# Designing a minibinder against gluconokinase

Target, gluconokinase: MSAPTPVMRVVVMGVSGSGKSTVGSLLARRLGVEFIDADGLHPATNVAKMAAGTPLDDADREPWLRDVARELAAARGGAVVACSALRRRYRDTLRRGVPGLVLVHLVGTRTQLAARLGARLDHFMPASLLDTQLAALEPLQEDEAGIVLDIRQPPDALADEAARRVRVPSPEPATPLPPRCDHAQVRPAAAG

Starting binder: MKSSKEIIYEVLKEAFEKMTLEEIEEELFGEKPSLLVQIAEMQIDDDEFLEYAFRLYKEKKKQ

Folding the sequences together gives this model.
């Protein structure tokens, strides 16, 4: 009765506490596709650098992102991967390897994310960790194919909505974004 | 055989276990958390690793 489903290749992105892996695996189930764990694709040299306290740079990340894209593209029936993908440049590397890639960005306020992590940790959320990620986050831009979902919804509802919206053919313009991030309480002086 | 994720987590846990209490406190509460920032940027399931890191902190604090 229904038309054949297009092959769906999806990255679920967001900061810590957004539920990327939980929503991603639920979404993969709804779409009838594999869930790929990007954590296992890091080269041993990247892991060793992190364990030694040496920061990764973009030259370290680029091969890993290409491997994630290769795995996603090679999945004949489609796949979902969870990947924080906080910067546009990282998303561009993924898109170069996966034509038609759809990004699903799980968005929450700082307060919501901190509360989720605090409950899981049985401890207050350290400000520096979350704030570092939020400062690094470049929201999906107008020219990026993508879906923005609010984490106030439970994971099953997020997965259901993502599945409905991912199946819609990608429009030429990006999905309208919500208003600014919730850290807009800092108002810079008028710059000009 | 361990999954690739399990191998990565073991390496990172070993790095945390080698830290002094002061170093762990800097990673968790300091202004420049380098290892935890790297974990988050790698999209490792960092909620699970944070749970481990906080348990280790609480254990070392008791000593």

All structures and binding effects here are computational predictions, with no experimental measurements behind them.

## Helix 3 and its flanking helices

The first mutant is Q38L. Binder Q38, in helix 3, rests on target P55 and hydrogen-bonds to the L56 backbone. The predicted interface becomes neither stronger nor weaker, so the starting design remains the running best. Leucine packs against target M50 and P55, perhaps offsetting the lost bond.

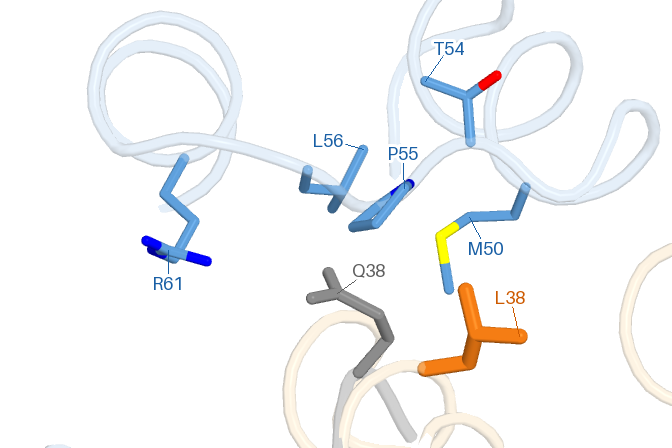
Q38L near target M50, P55 and L56, with the old side chain gray, the new one orange and target residues blue. These views use one predicted model apiece and draw its polar contacts as dashes; the text counts only contacts that most of the models share.

Q38T replaces the same glutamine with a shorter polar residue. Binding is likely to be comparable. Threonine touches target T54 and bonds to the G53 backbone, suggesting that this loop offers interchangeable partners.

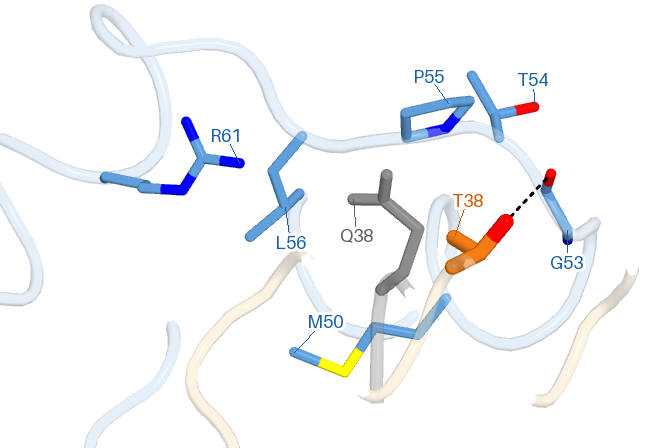
Q38T near target G53, T54 and P55.

S4Y enlarges a helix 1 serine that lies against target G40. The change is predicted to be neutral for binding. The ring also reaches target D39, H42 and V47, but wider contact brings no evident advantage.

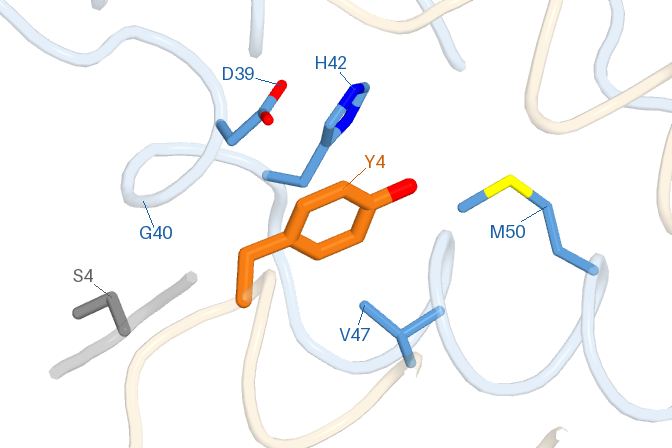
S4Y near target D39, G40, H42 and V47.

E51D/F54T shortens two helix 4 residues: E51 forms a salt bridge with target R120 and touches L121, while F54 lies on L121, H123 and P126. The mutant is predicted to perform like the running best. Its pose is uncertain, however, so this is weak evidence that either residue is dispensable.

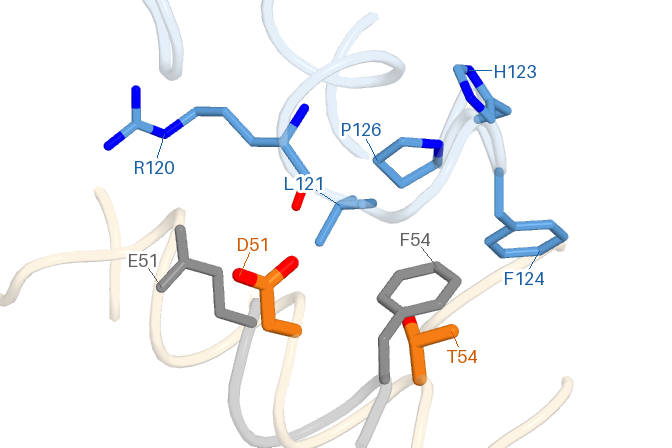
E51D/F54T near target R120, L121, H123 and P126.

In A40S/Y57H, the original helix 3 alanine touches target Q133 and bonds through its backbone to S84, while the helix 4 tyrosine grazes target H123. Predicted interface strength is about unchanged. Serine hydrogen-bonds to target Q133 and histidine finds no lasting partner; both appear tolerable together.

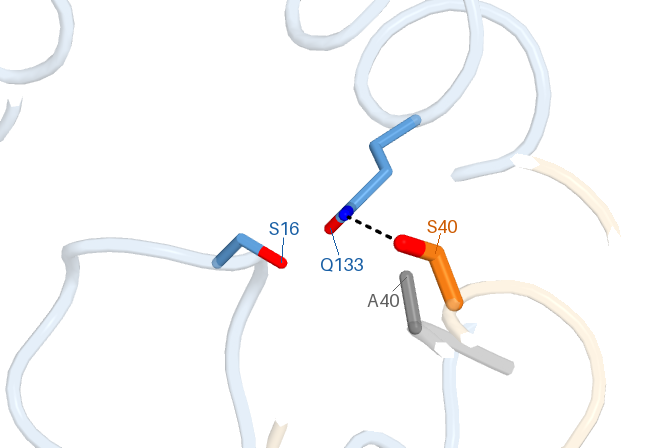
A40S near target S16 and Q133.

S4H tries another ring in place of the serine against target G40. Binding is expected to be comparable. Histidine packs on that glycine and bonds to its backbone but, like tyrosine, is not carried forward.

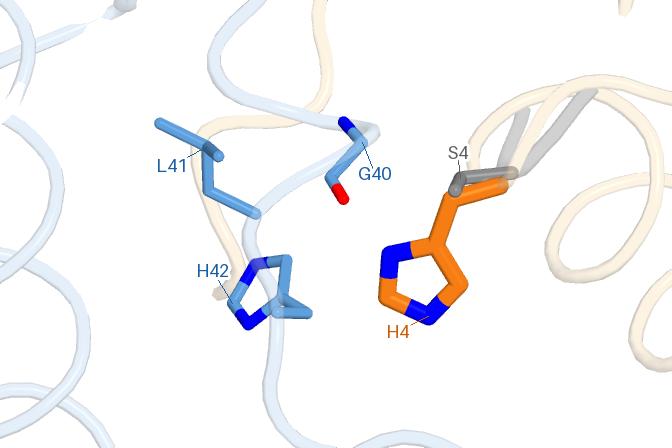
S4H near target G40, L41 and H42.

## The start of helix 4 and the other contact helices

D46Y replaces an aspartate at the start of helix 4 that touches and hydrogen-bonds to target S16. The change is predicted to help binding and becomes the running best. Tyrosine still packs on S16 without that bond, and binder S4 gains bonds to the target backbone at D39, G40 and H42. A neutral ring may suit this site better than a charge, though the gain could partly reflect a shifted pose.

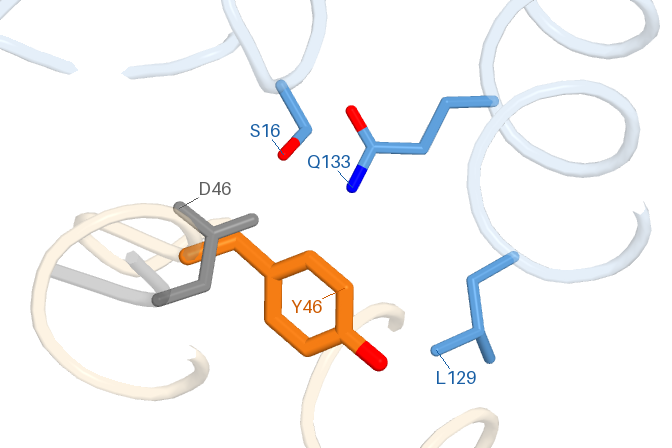
D46Y near target S16, L129 and Q133.

K5A trims a helix 1 lysine that now forms a salt bridge with target D37 and touches D39. The mutant is predicted to underperform the running best. Alanine keeps contact with D39 and adds a backbone bond to it, but the charge pair is gone, which probably explains the loss.

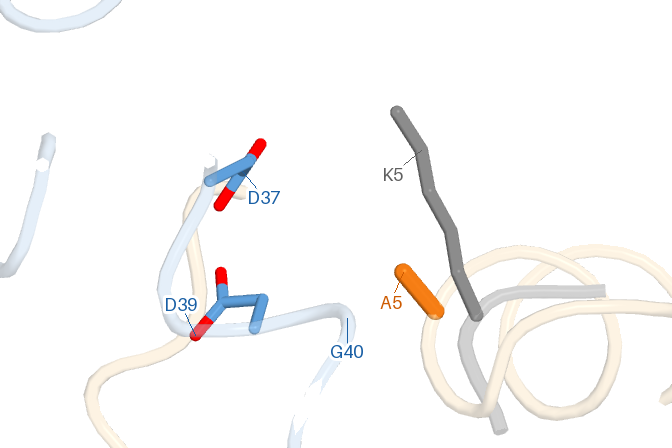
K5A near target D37, D39 and G40.

Q38L returns on the D46Y background, where the glutamine touches target G53 and bonds to its backbone. The predicted interface becomes stronger, and the swap is kept. Leucine packs on target G53 and P55, while binder D45 gains a salt bridge with target K20. Since this swap was neutral earlier, its value seems to depend on the surrounding design.

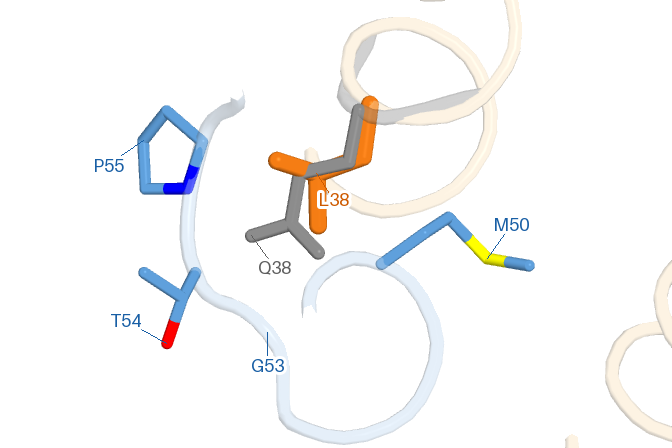
Q38L near target M50, G53, T54 and P55.

I7E/F54Y alters two hydrophobic contacts: helix 1 I7 on target V47, and F54 on target L121, H123 and P126. Binding is likely to be poorer. Glutamate scarcely reaches V47, and tyrosine shifts to target L121 and F124. A charge beside valine is a plausible liability, but either swap could be responsible.

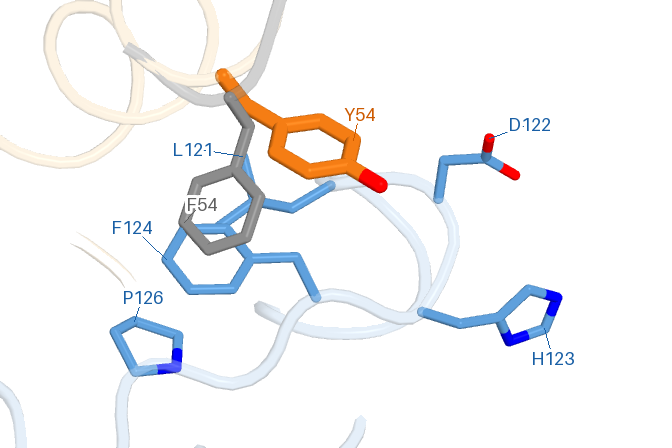
F54Y near target L121, H123, F124 and P126.

## The turn from helix 3 into helix 4

D45Y replaces a loop aspartate that pairs with target K20, hydrogen-bonds to S21 and bonds through its backbone to D39. The change is predicted to hurt binding severely. Tyrosine only brushes D39. This polar site probably needs a compact carboxylate to balance the lysine.

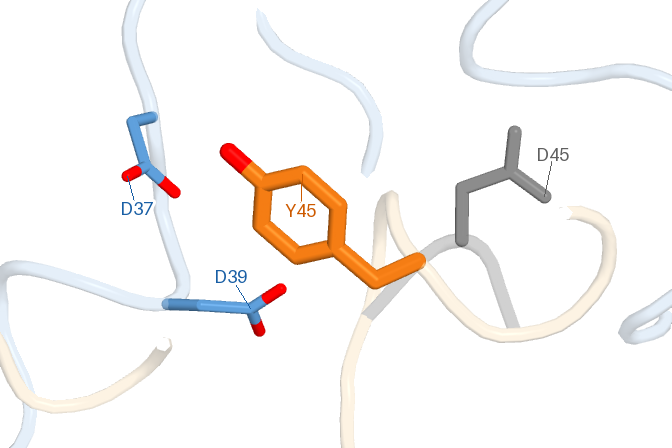
D45Y near target D37 and D39, with the old binder laid onto the new pose.

Q43L changes a loop glutamine that packs against target W64, S84, L86 and Y90 and bonds to the backbone of A85 and L86. The mutant is predicted to fall far behind the running best. Leucine touches target D39 instead. Despite its hydrophobic walls, the original pocket apparently needs an amide to satisfy its backbone groups.

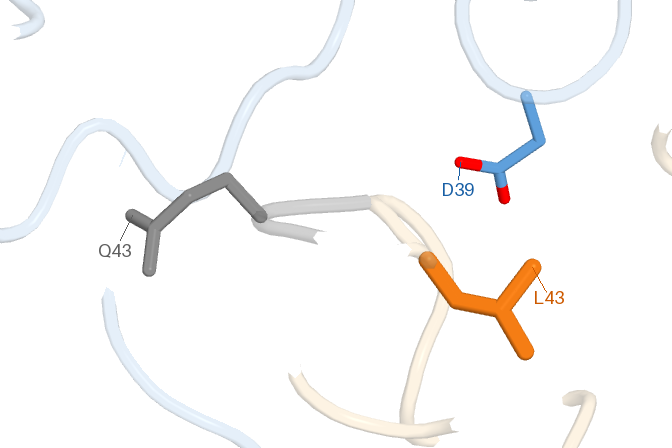
Q43L near target D39, with the old binder laid onto the new pose.

M42H swaps the methionine ending helix 3, which nestles among target H42, V47, M50 and L56. The predicted interface becomes much weaker. No reliable pose emerges, so the new contacts are unknown. A rigid polar ring may fit this largely hydrophobic pocket less well than flexible methionine.

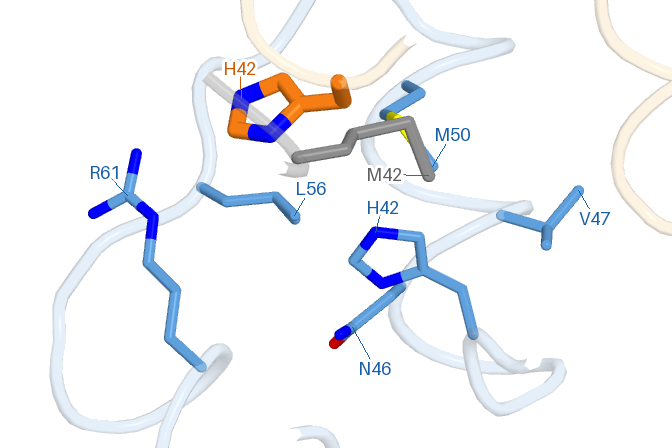
M42H near target H42, V47, M50 and L56.

## Along helices 1, 3 and 4

I7L/V37H changes the isoleucine on target V47 and a helix 3 valine that hardly meets target T132. Binding is likely to be far better, and this becomes the running best. Leucine spans target A44 and V47, while histidine hydrogen-bonds to target S128 and packs on L129. Both plausibly contribute, but the pair does not separate their effects.

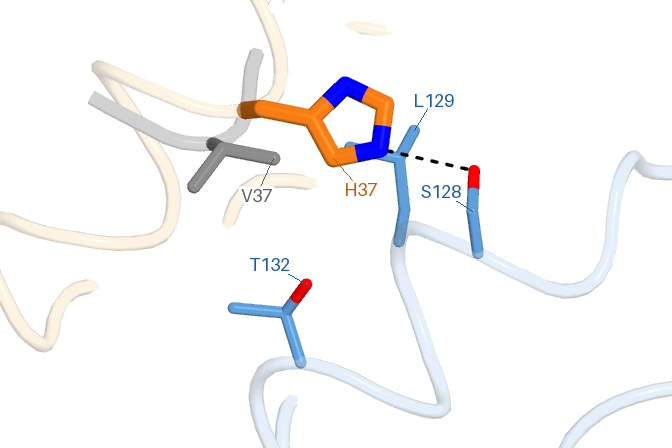
V37H near target S128, L129 and T132.

A40V enlarges the alanine, now in only faint contact with target Q133. The change is predicted to hurt binding badly. Valine skims target L129, T132 and Q133, and binder I44 loses its backbone bond to Q133. The contacts give no clear cause; since serine was tolerated earlier, branched bulk may be the problem.

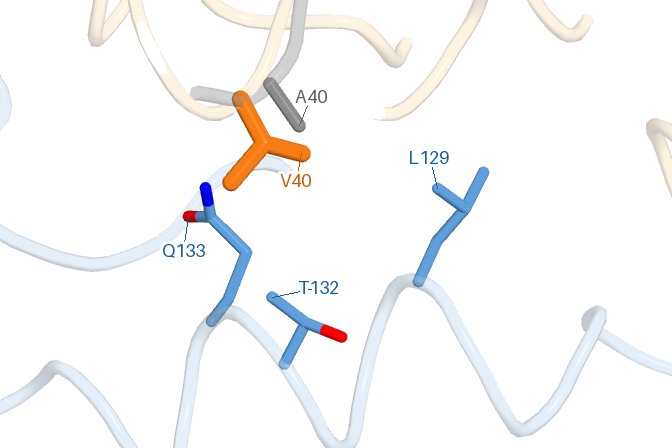
A40V near target L129, T132 and Q133.

In L28M/D47I, the original helix 2 leucine grazes target P126, while the helix 4 aspartate forms a salt bridge with target R120. The mutant is predicted to perform far below the running best. Methionine reaches target F124, and isoleucine packs on target S16, G17, L117 and R120. Losing the charge pair is a likely cause, though neither swap is tested alone.

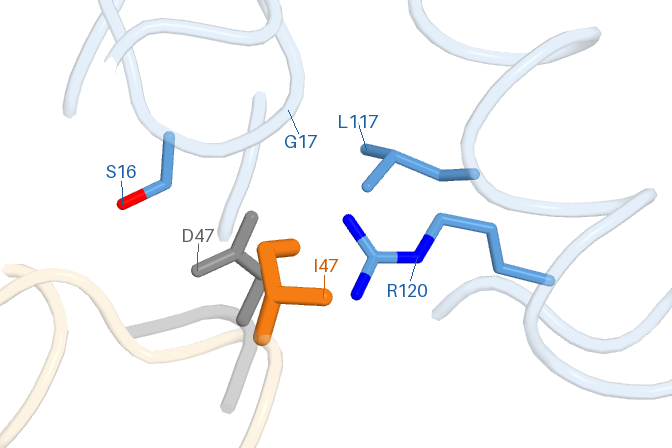
D47I near target S16, G17, L117 and R120.

L7S shrinks the leucine covering target A44 and V47. The predicted interface becomes much weaker. Serine hardly reaches V47, and binder L38 and I39 lose contact with target M50. This single swap suggests that position 7 needs hydrophobic bulk, consistent with the earlier glutamate mutant.

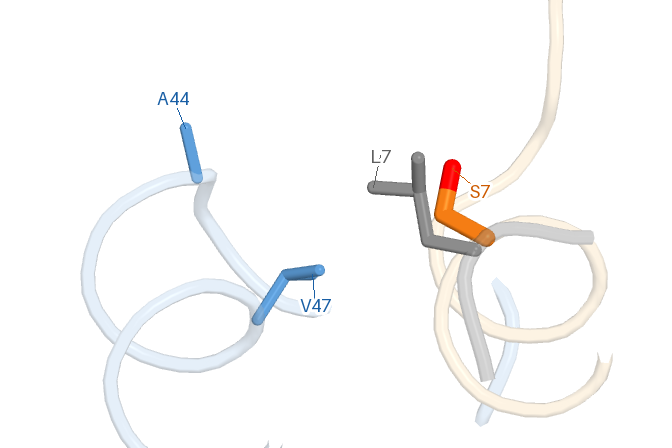
L7S near target A44 and V47.

Y46I/E51H alters both the tyrosine, which now packs on target S16, L129, L130 and Q133 and bonds to the L130 backbone, and the glutamate paired with target R120. Binding is likely to be far poorer. Isoleucine packs only on L129, retaining a backbone bond to S16, while histidine touches target R120 and L121 without a salt bridge. Either loss could account for the drop.

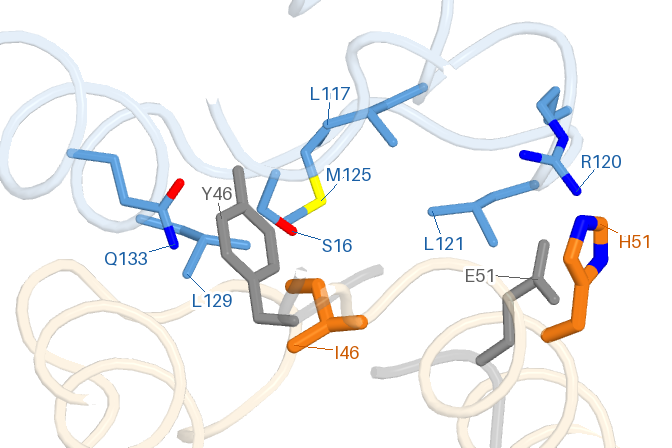
Y46I/E51H near target S16, R120, L121, L129 and Q133.

## What the target wants

The best design overall carries I7L/V37H/Q38L/D46Y. It is predicted to bind far better than the start, with a confidently modelled interface.

Final binder: MKSSKELIYEVLKEAFEKMTLEEIEEELFGEKPSLLHLIAEMQIDYDEFLEYAFRLYKEKKKQ

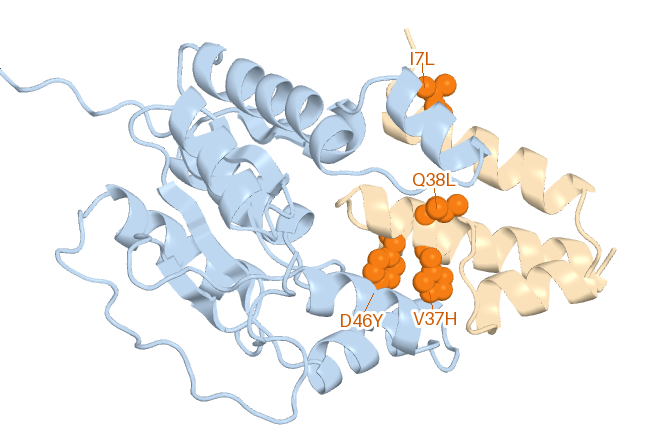
The whole final complex, with the target pale blue, the binder pale orange and side chains that differ from the start as orange spheres.

The predictions favor hydrophobic side chains along the target surface from A44 to L56: binder L7 over A44 and V47, L38 against M50 and P55, and flexible M42 in the pocket nearby. Across the interface, they favor binder Y46 against target S16, L129 and Q133, and H37 beside target S128, although that histidine was only introduced together with L7.

They also favor specific polar partners: binder Q43 reaching into the pocket by target W64 and Y90, D45 facing target K20, and K5 facing target D37. Acidic binder residues at 47 and 51 appear to suit target R120, on evidence from paired swaps only.

The swaps to avoid, by these predictions, put small or charged residues at binder position 7, branched bulk at 40, a polar ring at 42, or hydrophobic side chains in place of Q43 and D45. Position 4 tolerated rings in the starting design, but gained nothing from them.